Mutating a minibinder against Ribonuclease VapC

The target was Ribonuclease VapC, with this sequence: MIVLDAGVLIAHLAVEDVHRDAAFEILDTEDDLLIHPLTLAEALVHPARVGTEREDLARIDSLGLLRREESVDEPVRIARLRAASSMKLPDCAVLATAESFGATLATFDRRLADVARSRGVEVVGV

The starting minibinder, our first template, was: HVTTTVTREPNRIRLDADYTDENGQEFELKAFFKKQDDPSRWFMAFNFDALDGSEAAGGSYKLTPAQVKALFGMSDDELRAVAEEIIAFAERLL

Every structure and outcome here came from computer prediction, and none was measured at the bench.

The first mutant combined K34D, Q36R and S60M in the binder, and it ranked far worse. In the template, K34 had hydrogen-bonded to the backbone of the target's L27 and E30, Q36 to that of L33 and G64, and S60 to the target's H12 and S62. The mutant could not be placed reliably, so we had no new contacts to read. One plausible problem was putting an aspartate beside an already acidic stretch of the target.

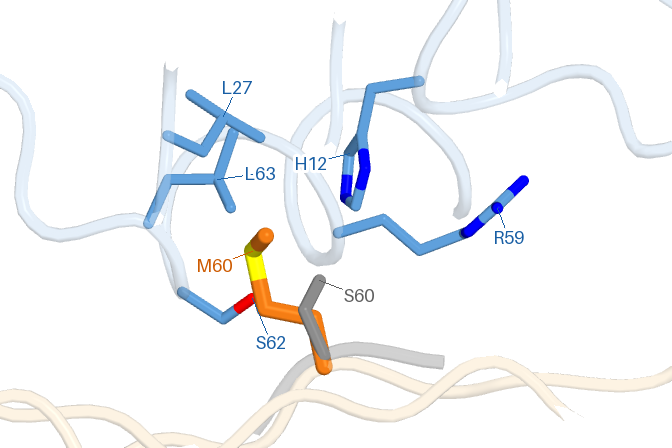
S60M near the target's H12, R59 and S62, overlaid on the template's pose, with the old side chain gray, the new one orange and target residues blue. These views use one predicted model apiece and draw its polar contacts as dashes; the discussion ignores those that don't recur across predictions.

R12W, R14A and A56Q together were predicted to diminish binding sharply. On the binder's second strand, R12 had formed a salt bridge with the target's D28, and R14 with E25 and D28, while A56 only grazed the target's V15 and R20. No dependable complex emerged, perhaps because both positive charges facing this acidic patch were gone.

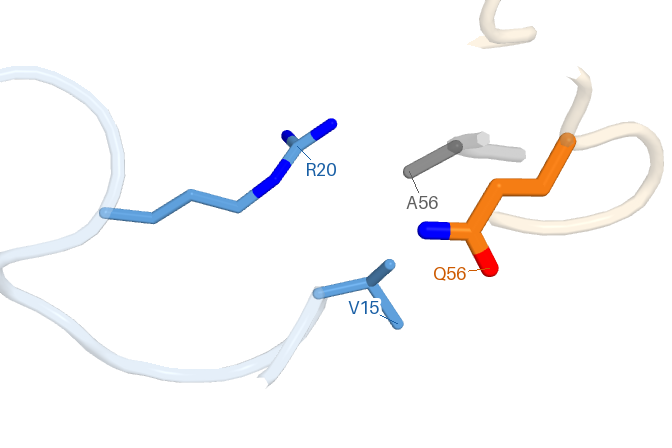
A56Q by the target's V15 and R20, with the mutant overlaid on the template's pose.

A mutant carrying R12W, F32Y and A56L also ranked much lower. It gave up R12's salt bridge and added a hydroxyl to F32, a third-strand residue that had rested against the target's F24, L27 and D28. Either could have been costly, but the docking was again too uncertain to interpret.

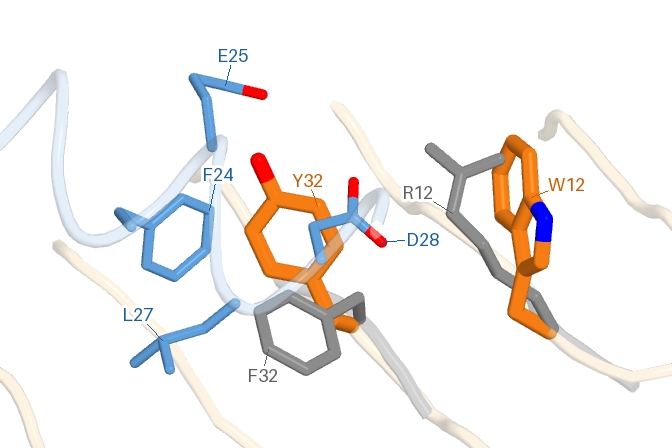
F32Y and R12W near the target's F24, E25, L27 and D28, superimposed on the template's pose.

Next came K30R, F32M and D49E, which were expected to hurt. R30 kept the lysine's contact with the target's F24 and added salt bridges to D21 and E25. M32 touched the same residues as the phenylalanine, and E49 still paired with the target's R20. Elsewhere, the binder's K34 and Q36 lost hydrogen bonds to the target's backbone. The new salt bridges evidently weren't enough, and a flexible methionine may have fitted less snugly than a ring.

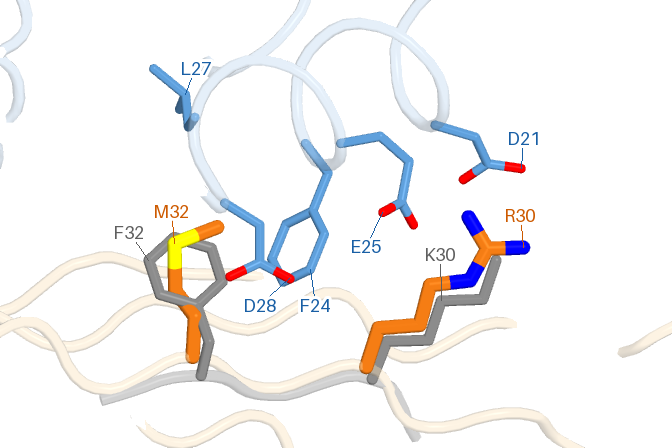
F32M and K30R beside the target's D21, F24, E25, L27 and D28.

R12V, on its own, ranked far worse. Arginine had packed against the target's D28, bonded to its backbone and paired with its charge, whereas valine hardly reached it. The binder's R14 also lost its bridge to the target's E25. So position 12 seemed to need length, positive charge or both.

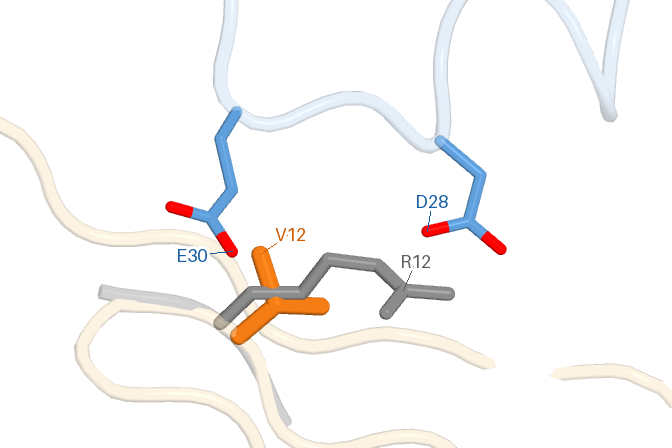
R12V next to the target's D28 and E30.

With K30G, the ranking was essentially unchanged. The lysine had lain against the target's F24, and glycine left almost no contact there. Apparently that side chain contributed little, and we kept the template.

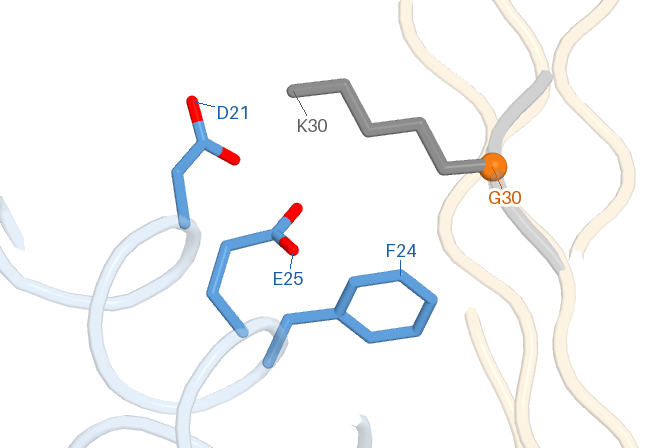
K30G near the target's D21, F24 and E25.

R12K ranked about level with the template and was not adopted. Lysine lost the hydrogen bond to the backbone of the target's D28, but preserved the packing and the salt bridge. Set beside the valine result, this suggested that a long, positive side chain mattered more than arginine's particular shape.

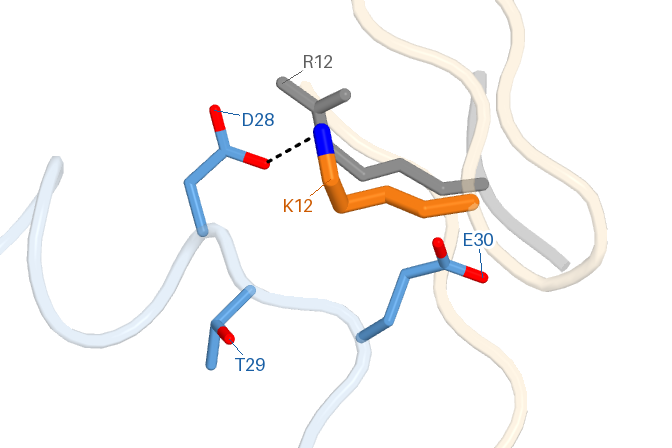
R12K alongside the target's D28, T29 and E30.

The combination of R12Q, A31R and S60Q was expected to hurt badly. Q12 hydrogen-bonded to the target's D28 and T29, but could make no salt bridge. Q60 kept the bond to the target's H12 and lost those to S62, while position 31 stayed marginal. Losing the charge at 12 fitted the earlier pattern, although the other mutations could have shared the blame.

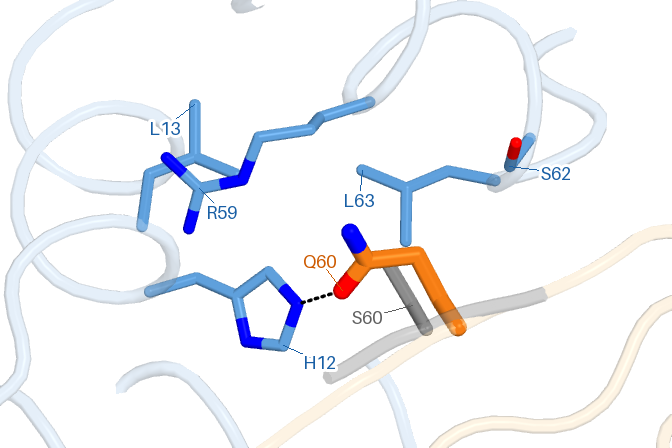
S60Q among the target's H12, R59, S62 and L63.

Q36V, F43E and N47V produced a mutant that ranked much lower. On the binder's fourth strand, F43 had contacted the target's L33 and L63, and N47 had hydrogen-bonded to R20 while leaning on F24. There was no trustworthy pose. Placing a charge against leucines, and removing the polar side chains at 36 and 47, were all possible causes.

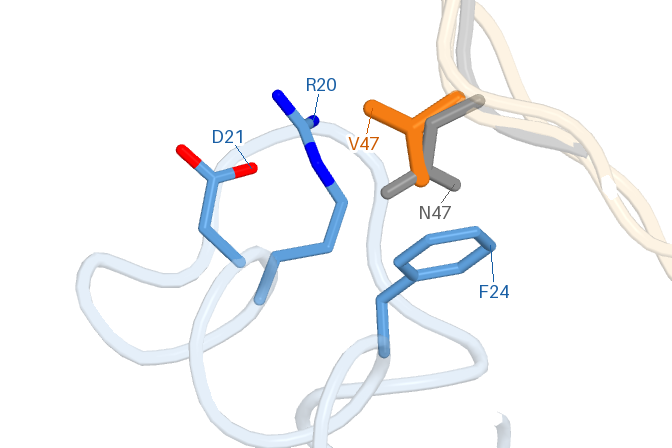
N47V by the target's R20, D21 and F24.

R14Y with K30R and D49E was predicted to diminish binding greatly. Tyrosine replaced the salt bridges to the target's E25 and D28 with a hydrogen bond and packing at D28 alone. R30 and E49 formed the same bridges as before. Those two mutations had already appeared in a milder setback, which made the lost charge at 14 a reasonable suspect.

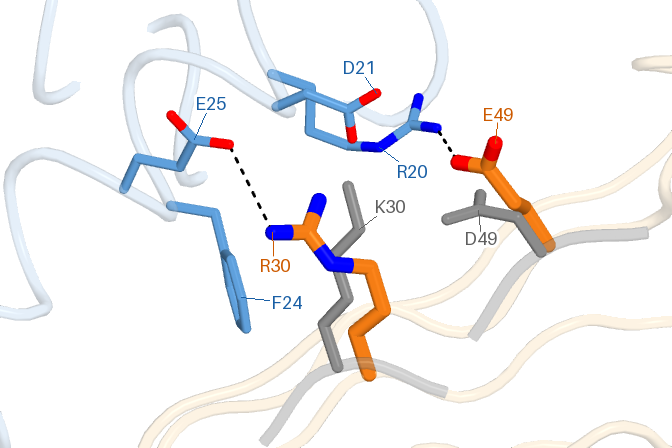
K30R and D49E facing the target's R20, D21, F24 and E25.

Then F32I, F43L and K62L were tried together, and ranked worse. I32 retained the ring's partners, but L43 lost touch with the target's L33, and L62 gave up a salt bridge to the target's D61. That bridge had also vanished in R12K without apparent cost, so poorer hydrophobic packing was perhaps the better explanation.

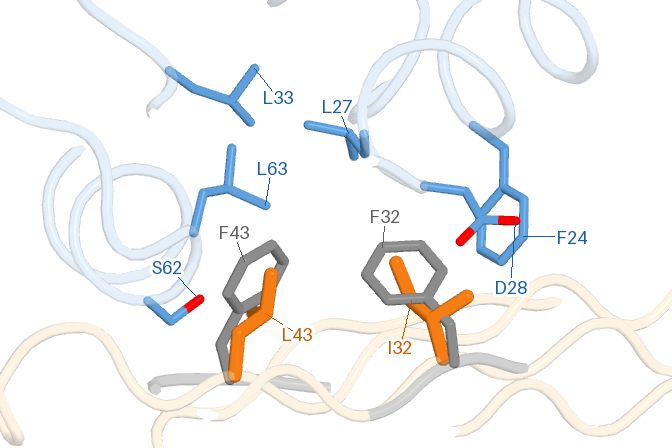
F32I and F43L with the target's F24, L27, D28, L33 and L63.

For R14Y, F46N and F48N, the prediction was a steep drop in binding. Y14 again offered the target's D28 a hydrogen bond in place of a charge, and the binder's S60 lost its bonds to the target's S62. The two phenylalanines had scarcely met the target, so any harm from replacing them may have come through the binder's own fold.

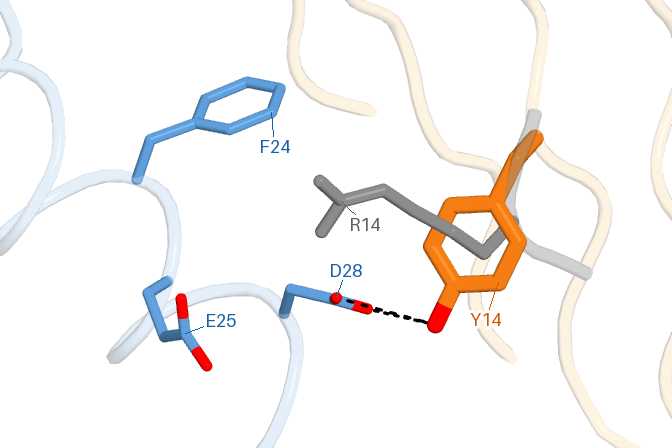
R14Y near the target's F24, E25 and D28.

E9A, Q36L and K69D together ranked better. On the binder's first strand, E9 had made no stable contact, but A9 settled against the target's E30. In a binder loop, L36 gave up the glutamine's backbone hydrogen bonds and only skimmed the target. Position 69, in the binder's helix, stayed clear of the interface. Removing a negative charge near the target's E30 may have helped, though no mutation was tested separately. This became the template, with all three carried forward.

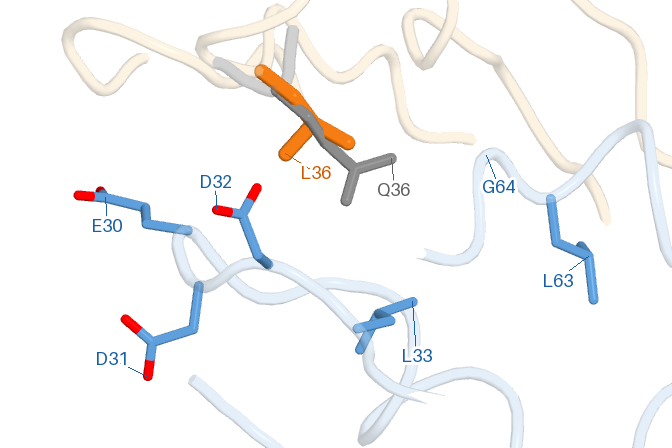
Q36L beside the target's E30, D31, D32 and G64.

On that background, K30M, F32Y and F46L ranked far lower. M30 still lay against the target's F24 and L46 remained peripheral, but Y32 lost the contact with the target's L27. Since position 30 had tolerated even glycine, suspicion fell on the tyrosine's hydroxyl in a largely hydrophobic spot, or on a change to the binder's fold at 46.

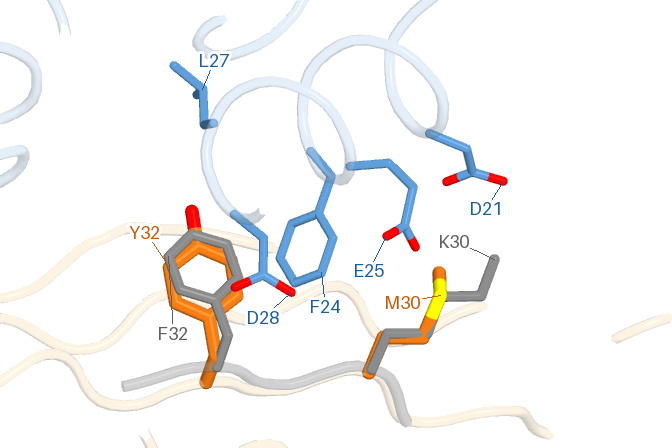
F32Y and K30M by the target's F24, E25, L27 and D28.

R14I, D49G and S60T were predicted to diminish binding severely. They removed R14's salt bridges to the target's E25 and D28 and D49's bridge to R20, and added a branch where serine had bonded to the target's S62. The resulting complex was too uncertain to tell us which mattered most.

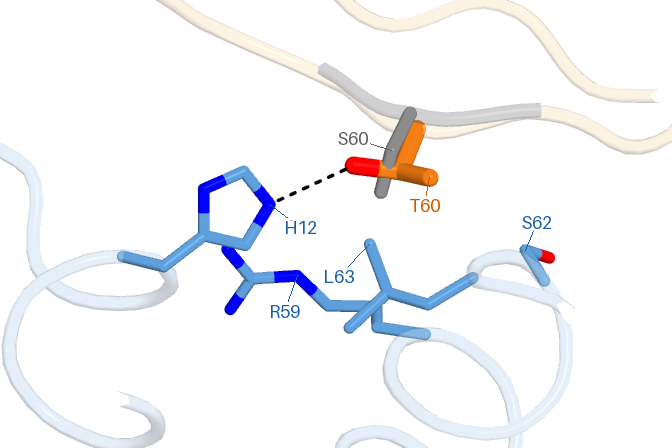
S60T near the target's H12, R59, S62 and L63.

The mutant with R14H, F43A and A57K ranked much worse as well. Histidine, which is mostly uncharged, hydrogen-bonded to the target's D28 but replaced neither salt bridge. A43 still touched the target's L63, and K57 kept the backbone bond to R20, so position 14 showed the clearest loss.

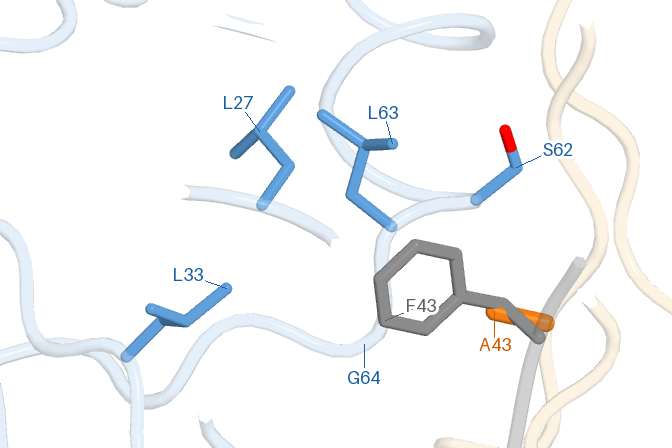
F43A among the target's L27, L33, S62 and L63.

K30R, F43R and N47Q were expected to hurt. R43 reached the backbone of the target's L27, E30, D31 and L63, and R30 paired with its D21. Q47 now bonded to the backbone of the target's R20, while the binder's K34 shifted from the target's L27 and T29 to D28. The new bonds looked attractive, but burying an arginine near leucines may have cost more than they returned.

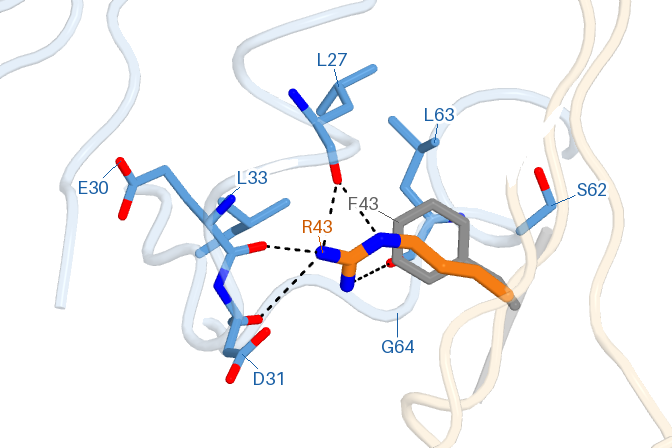
F43R with the target's L27, E30, D31, L33 and L63.

F43G alone was predicted to boost binding. The phenylalanine had packed against the target's L63, while glycine just brushed S62. Elsewhere, the binder's N11 gained a backbone hydrogen bond to the target's E30, R12 met T29, and L36 met G64. Removing the ring may have let the surfaces settle together. The earlier small replacement, alanine, had been accompanied by R14H, which could have masked a benefit. This mutant became the template.

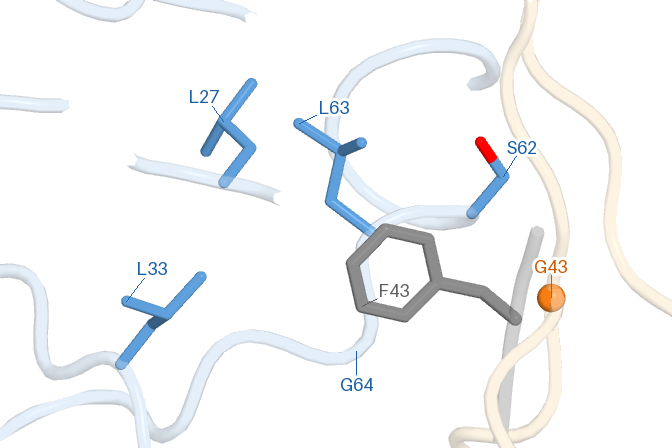
F43G near the target's L33, S62, L63 and G64.

Adding F32L, R41Y and M44K gave a design that ranked far lower. L32 lost the target's L27. In a binder loop, R41 had formed a salt bridge with the target's D32, bonded to the backbone of G64 and packed against G64 and L66; tyrosine kept only the G64 packing. K44 made no lasting contact. The losses at 32 and 41 were both plausible causes.

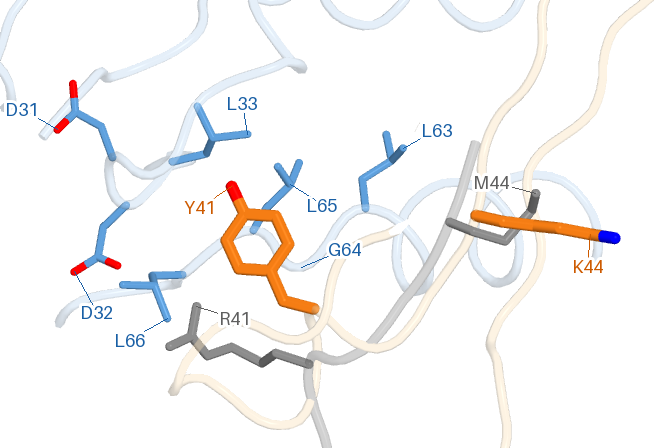
R41Y and M44K by the target's D32, G64 and L66.

The best design therefore carried E9A, Q36L, F43G and K69D, and it ranked better than the start, with a confidently modelled interface: HVTTTVTRAPNRIRLDADYTDENGQEFELKAFFKKLDDPSRWGMAFNFDALDGSEAAGGSYKLTPAQVDALFGMSDDELRAVAEEIIAFAERLL

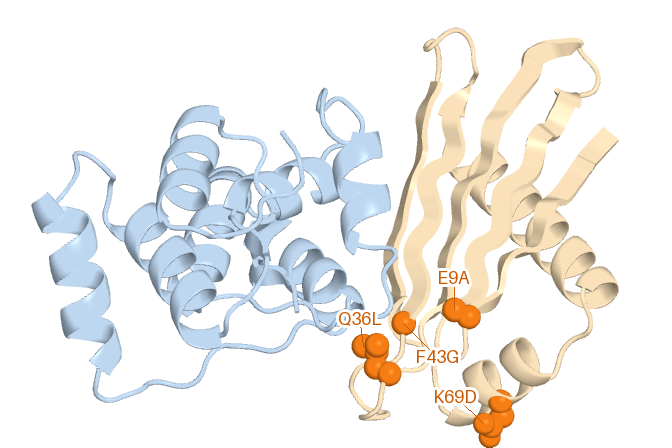
The final complex, with the target pale blue, the binder pale orange and side chains that differ from the start as orange spheres.

So what did this target want? The predictions favored positive side chains facing its acidic E25 and D28: arginine or lysine at binder position 12, and arginine at 14. They also favored phenylalanine at 32, against the target's F24 and L27. Every mutant that altered 14 or 32 ranked lower, though always with other mutations present. Around that center, the best design retained the binder's K34 on the target's backbone, R41 at the target's D32, N47 and D49 at its R20, and S60 at its H12, although none was tested alone.

The predictions also favored glycine at binder position 43 and, as a group, alanine at 9, leucine at 36 and aspartate at 69, while position 30 could do without its side chain. What they discouraged was neutralizing the charges at 12 and 14, replacing the ring at 32, and assuming that extra salt bridges or hydrogen bonds would make a better design.